# Editing a minibinder against a Campylobacterales ACT domain

The surface this binder covers runs across exposed strands and over the loops and helices beside them, mixing aromatic rings, charged side chains and open stretches of backbone. It belongs to an amino acid-binding ACT domain protein from Campylobacterales.

Target sequence, possibly one domain of the protein: MSKIIKQLSVFVENKKGELSDITTLLASSNVSIKSINLSDASDFGILRLIVSDNDKAKAILNEAGFSSRFTDVFAVEVSDHIGSFNSVIKALAKENINIEYTYTLSNAQIGAFIFKVSDRELTHAIKTLESDGINLLSEV

Starting minibinder, 68 residues: MTKKERAKELYLSFIGYFENPEEQFEKDWKVFEEKGSKGEFKDRRSNSRFLAFMEVIKTVEEYEAKNQ

Modelled complex:
């Protein structure tokens, strides 16, 4: 089972109403948001979405004028024990794998985090974490 | 392969379906040459599309920096 999760990356202006329009479109089309993260930019942003129906989300957002692409990420389950997140970071650092960004998976029962590494390093990162006994989610 | 050629290949593979994607790339490239990342349009669709184009440029530039 693949551990690759599809993130929907939506290209948005930093304007009043843009986020509201997106979340309204998704809700009205019965697409749930499992996690959301907005990159920090003064005039522009990338809204990162983990949603229940990727193809539907992309289509309805495109119809409304939002460009988007799928980005391959992975989701790591992190216990609430001290040092659990650090163990993930250290495992990747030991293999010289750069973490481009990470954010929480908002609807997880147990702490889980989305991680983005380069596409070239994706399979290596997943295998490295699994060999260290770190649990990755197959779906979100 | 030039930066433009590499960017065009990536753009065509990552940007959603458009009627004339190569023509659209040339338009966005021209704006990029004139204004860099500060290209601005009056409508949401054009602005969102240009932001996606800039992500392609960023990806290509990161690739080129690694191969110096």

Every structure and binding outcome here comes from computation, with nothing measured. Each candidate is made from the current lead, initially the starting design, and compared with it. Edited positions always belong to the binder.

## R to W at position 44, A to G at position 52

Both residues sit in the binder's third helix. R44 forms salt bridges with target E18 and D21, while A52 rests against target F11. The pair of edits is expected to reduce affinity, and the candidate cannot be placed reliably. Lost charge pairing and a helix loosened by glycine are both plausible causes.

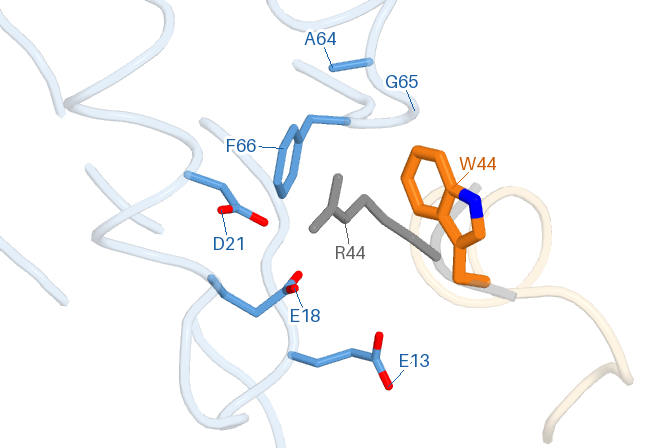
R to W at position 44, overlaid on the lead's pose near target E18 and D21, with the old side chain gray, the new one orange and target residues blue. Dashes in these pictures mark polar contacts in a single prediction; the text counts only contacts that most of the models share.

## R to E at position 44

This edit reverses the charge facing target E18 and D21. The calculation disfavors it. No dependable pose emerges, but glutamate would probably repel the acids that arginine attracts.

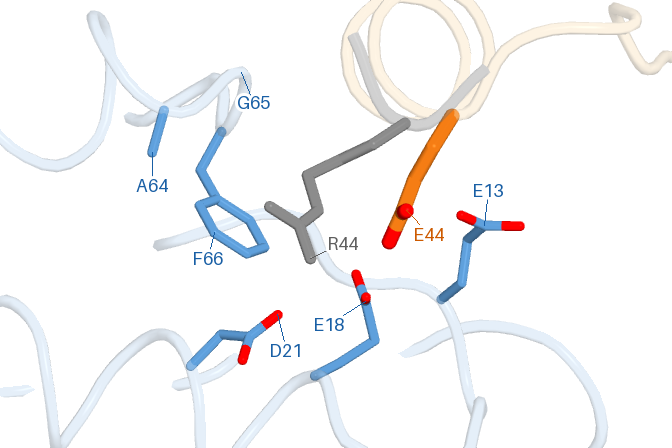
R to E at position 44, overlaid on the lead's pose near target E18 and D21.

## R to Q at position 45, K to E at position 66

In the third helix, R45 hydrogen-bonds to the target backbone at N62 and E63, while K66 only grazes target R120. The result is computed to be unfavorable. Its geometry is uncertain, though losing arginine's hydrogen bonds seems the likelier cause.

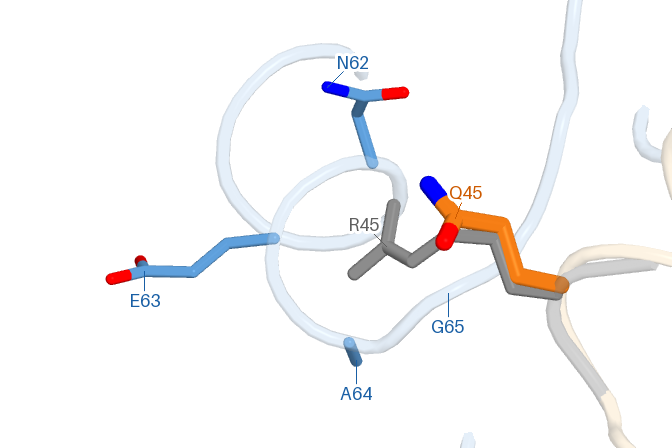
R to Q at position 45, beside target N62 and E63.

## Y to D at position 17

Y17 lies in a binder loop and has no lasting contact with the target. Aspartate here is expected to enhance affinity greatly, and this candidate becomes the current lead.

D17 forms a salt bridge with target K58. Nearby, the backbone of binder F14 gains a hydrogen bond to target R69, and binder I15 meets target F11 and S68. The new charge pair may draw this whole stretch into place.

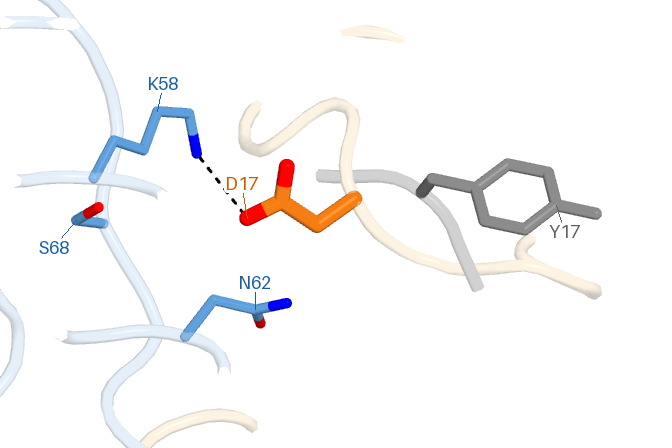
Y to D at position 17, with target K58, N62 and S68.

## L to A at position 51, T to K at position 59

In the third helix, L51 touches target F11, V12, E13 and F44, whereas T59 has no consistent partner. Together the edits are predicted to be beneficial, and both carry forward.

A51 keeps the two aromatic contacts, and K59 stays off the interface. Binder K38 and M54 now reach target D43 and F44, respectively, although binder R44 and N47 lose hydrogen bonds. The helix may settle differently, but neither edit can be credited alone.

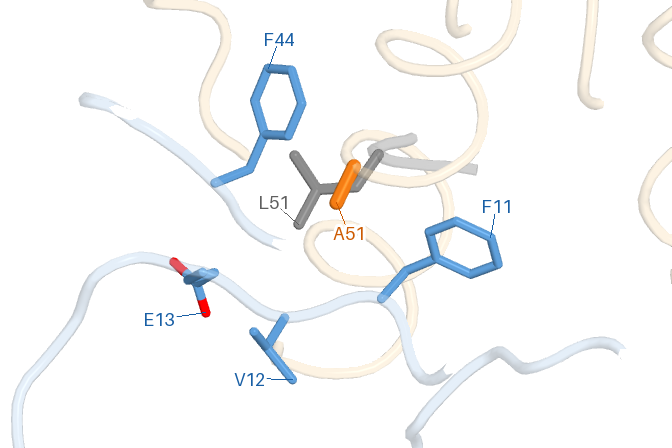
L to A at position 51, facing target F11 and F44.

## R to S at position 44, R to T at position 49, A to Y at position 51

R44 pairs with target E18 and D21, R49 skims target S67, and A51 meets target F11 and F44. This candidate is strongly disfavored by the calculation and has no clear binding geometry. Serine probably forfeits the salt bridges, and tyrosine may crowd the rings.

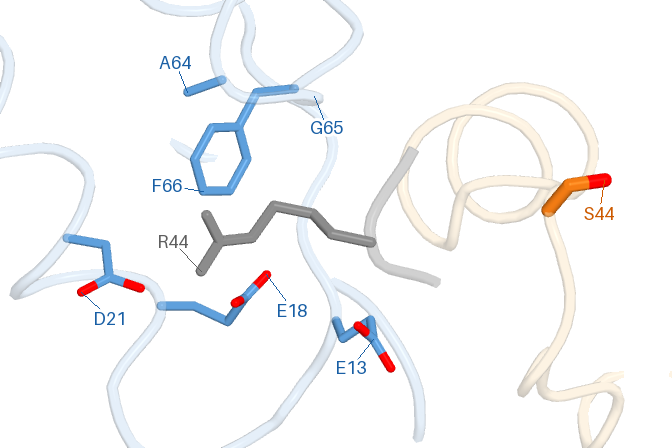
R to S at position 44, overlaid on the lead's pose near target E18 and D21.

## I to V at position 15, S to D at position 37

I15, in the first helix, contacts target F11 and R69, and loop residue S37 hydrogen-bonds to target D43. The edits are predicted to be neutral, so the current lead stays. V15 retains only F11, and D37 puts a like charge near D43. A restored hydrogen bond from binder N47 to target E13 may compensate.

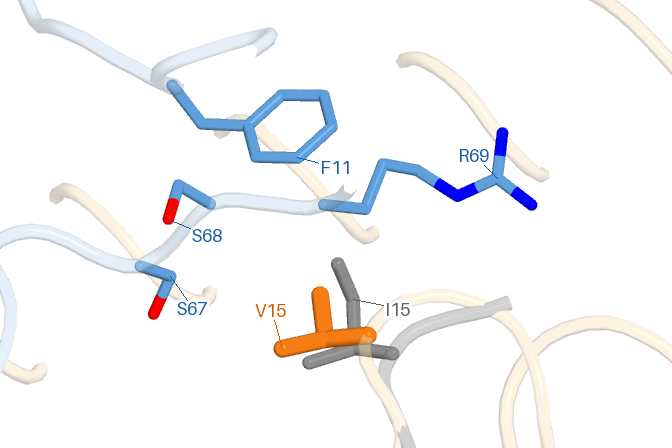
I to V at position 15, near target F11 and R69.

## R to K at position 45, R to Y at position 49

R45 bonds to the backbone of target N62 and E63, while R49 hardly reaches target S67. The combination is predicted to be deleterious. Y49 remains peripheral, and K45 still touches target G65 but loses the hydrogen bonds. Positive charge alone may not replace arginine's branched set of donors.

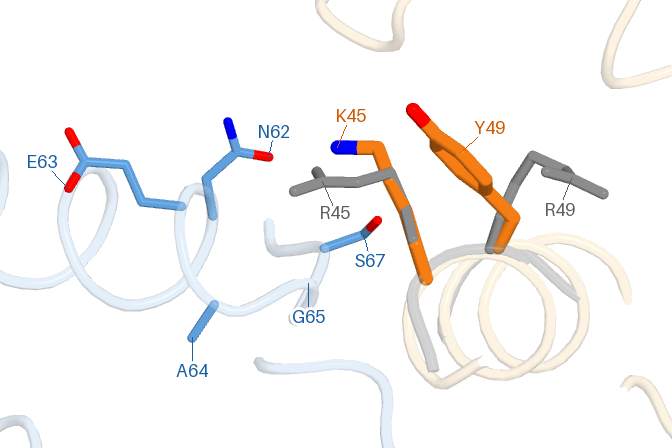
R to K at position 45 and R to Y at position 49, with target N62, E63 and S67.

## F to D at position 14

The ring of F14, in the first helix, lies against target F11 and R69. Aspartate is computed to be unfavorable. The backbone hydrogen bond to R69 survives but the packing disappears, suggesting that the ring's broad surface matters.

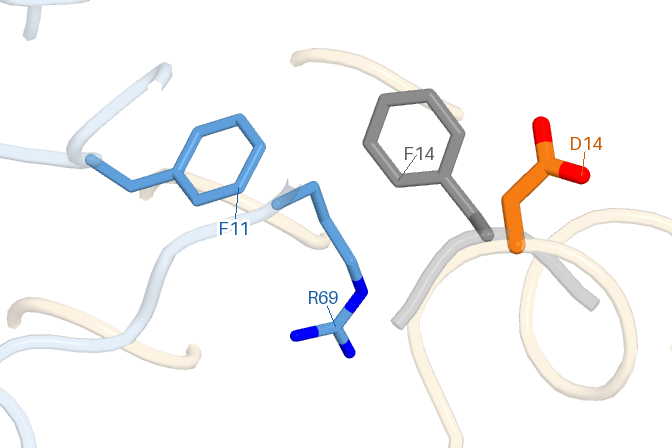
F to D at position 14, beside target F11 and R69.

## N to D at position 47, A to P at position 51

N47 sits against target E13, one helical turn from where A51 meets target F11 and F44. These edits are expected to reduce affinity sharply. There is no trustworthy pose, but aspartate could repel E13 and proline could break the helix.

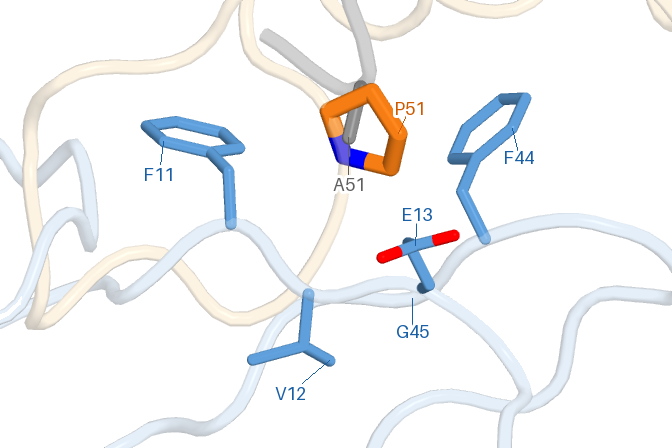
A to P at position 51, overlaid on the lead's pose near target F11 and F44.

## M to V at position 54

M54, in the third helix, leans on target F44. Valine is predicted to be tolerated, with no gain, and is not kept. It still reaches F44, so a smaller hydrophobic group appears sufficient.

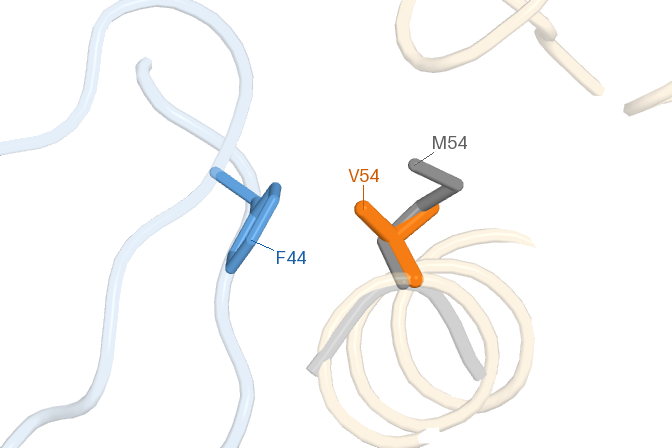
M to V at position 54, next to target F44.

## S to H at position 37, R to V at position 44

S37 hydrogen-bonds to target D43, and R44 pairs with target E18 and D21. The calculation heavily disfavors this candidate. V44 keeps contact with target G65 and F66 but has no salt bridges, H37 loses the hydrogen bond, and binder E40 approaches the like-charged target E13. Packing alone apparently cannot replace these polar interactions.

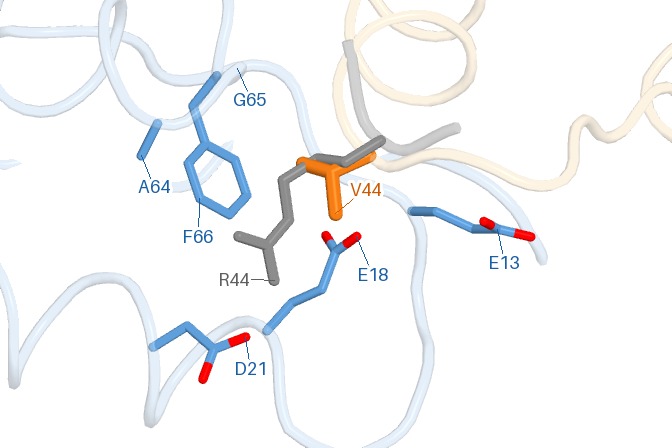
R to V at position 44, with target E18, D21, G65 and F66.

## I to F at position 15, K to L at position 38, E to D at position 55

I15 touches target F11 and R69, loop residue K38 forms a salt bridge with target D43, and E55 in the third helix contacts target F11 and I46. The set is predicted to be advantageous, and all three edits enter the current lead.

F15 keeps both partners, L38 gives up the salt bridge, and D55 retains only F11. Binder N47 regains its hydrogen bond to target E13, while binder F14 loses its F11 contact and backbone hydrogen bond. The new ring may fit better against F11 and the flat end of R69, though its contribution is not isolated.

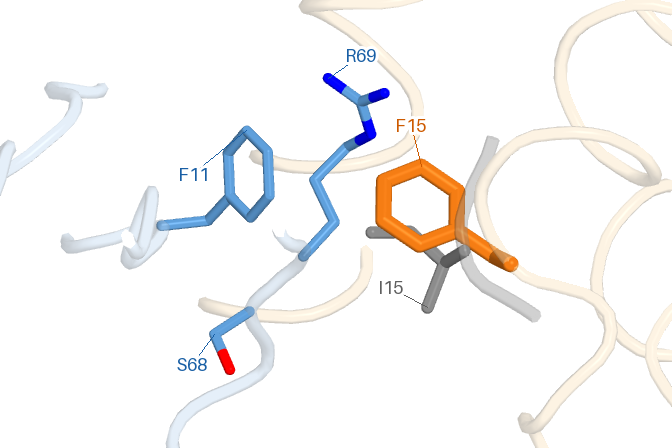
I to F at position 15, with target F11, S68 and R69.

## F to L at position 14, F to Y at position 15

Both binder rings contact target R69, and F15 also meets target F11. Changing them is predicted to be severely damaging, and the pose is unresolved. Leucine removes a flat face, and tyrosine may bury a hydroxyl without a partner.

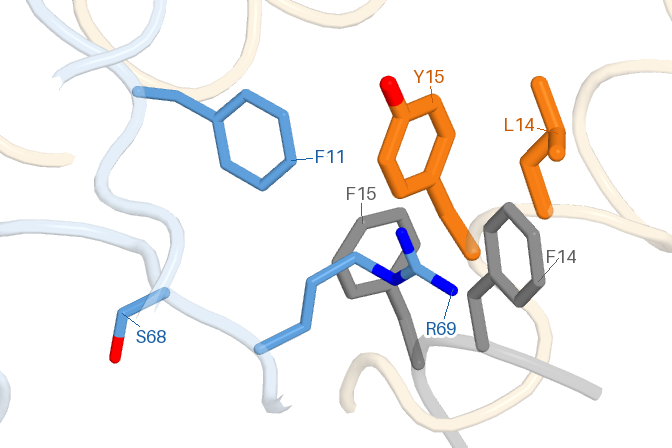
F to L at position 14 and F to Y at position 15, near target F11 and R69.

## F to Y at position 14, N to R at position 47, A to L at position 51

F14 rests on target R69, N47 hydrogen-bonds to target E13, and A51 touches target F11 and F44. Predicted affinity is essentially unchanged, and the current lead stands. Y14 keeps its partner, R47 forms a salt bridge with E13, and L51 adds target V12. The contacts do not explain the lack of gain.

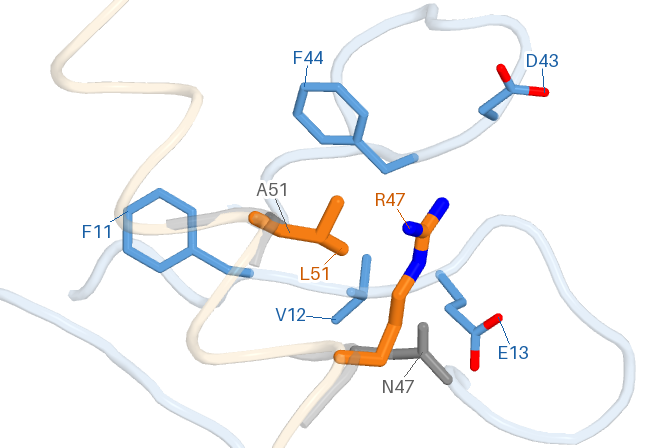
A to L at position 51 and N to R at position 47, with target F11, E13 and F44.

## F to L at position 18, A to V at position 51

Loop residue F18 lies on target S67, and A51 on target F11 and F44. This candidate is computed to be unfavorable. L18 loses its contact, while V51 adds target V12. Either the missing ring or valine's poor fit to helical structure could be responsible.

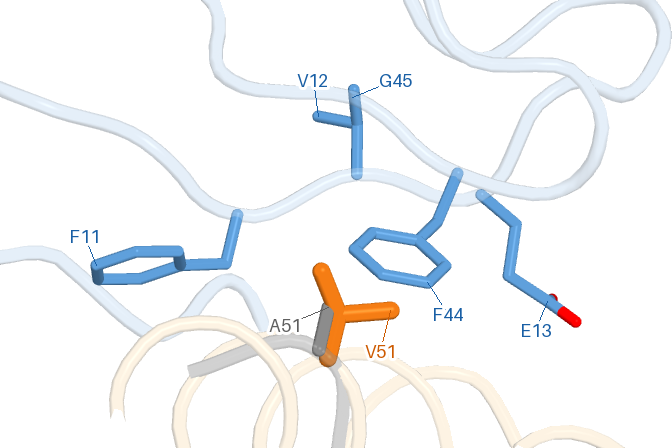
A to V at position 51, facing target F11, V12 and F44.

## A to L at position 51

Here leucine alone replaces the alanine facing target F11 and F44. The edit is predicted to be neutral and is not adopted. L51 also reaches target V12 and E13. Both side chains seem to fit, which cautions against crediting alanine for the earlier paired gain.

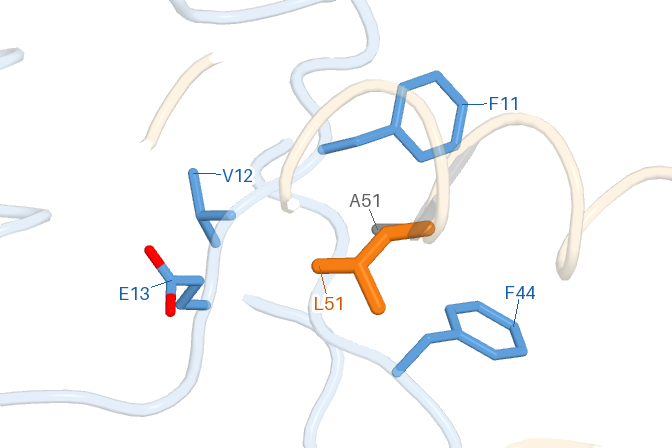
A to L at position 51, with target F11, V12, E13 and F44.

## N to Y at position 47, A to Y at position 52

N47 bonds to target E13, and A52 tucks against target F11. Two tyrosines are expected to reduce affinity substantially. The binder finds no convincing placement, perhaps because the bulky rings hold its helix off the strand.

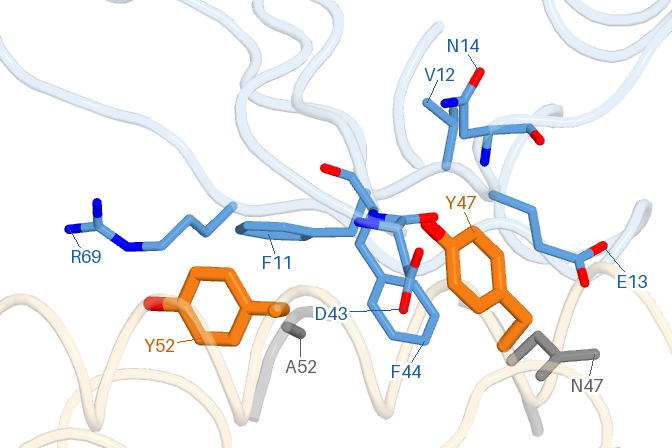
A to Y at position 52 and N to Y at position 47, overlaid on the lead's pose near target F11 and E13.

## R to V at position 45

R45 lies along target G65 and bonds to the backbone of target N62 and E63. Valine is predicted to be highly deleterious. Its contacts are uncertain, but a short side chain without donors presumably loses those bonds.

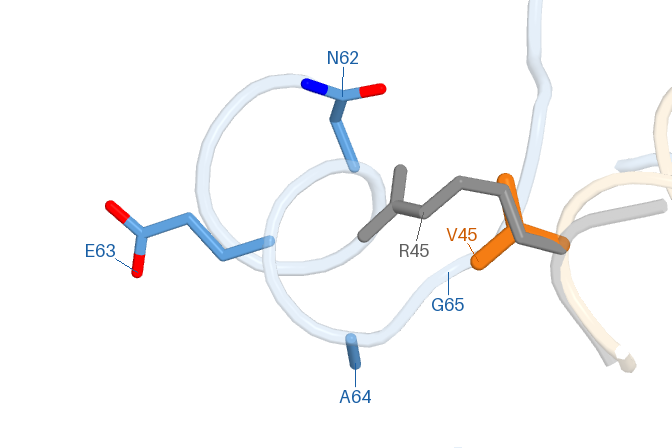
R to V at position 45, overlaid on the lead's pose near target N62, E63 and G65.

## What this target wants

The best design carries F15, D17, L38, A51, D55 and K59, and is expected to bind far more strongly than the start.

Final sequence: MTKKERAKELYLSFFGDFENPEEQFEKDWKVFEEKGSLGEFKDRRSNSRFAAFMDVIKKVEEYEAKNQ

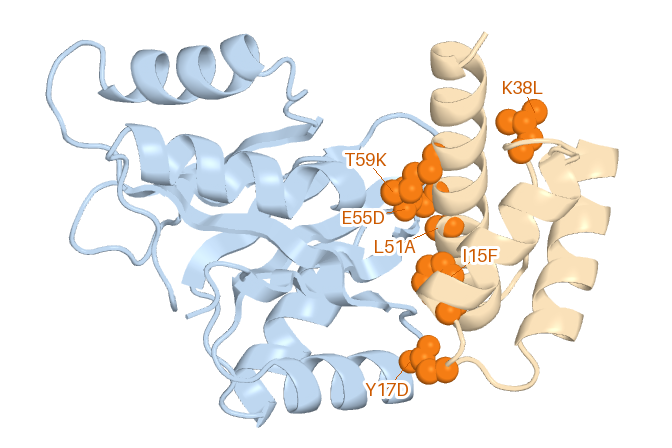
The final complex, with the target pale blue, the binder pale orange and side chains that differ from the start as orange spheres.

The predictions favor two arginines on the binder's third helix: R44 for target E18 and D21, and R45 for the backbone of target N62 and E63. Binder S48, never edited, hydrogen-bonds to the target backbone at F11 and S67. Aspartate at position 17, opposite target K58, gives the clearest single gain.

Around target F11 and R69, the calculation prefers an aromatic ring at position 14 and, on evidence from combined edits, phenylalanine at 15. Alanine or leucine suits position 51, and methionine or valine suits 54.

The predictions argue against replacing either arginine or putting aspartate at 14. With less certainty, since the edits come in groups, they also favor keeping binder F18 and A52, and avoiding aspartate or tyrosine at 47 and proline or tyrosine at 51.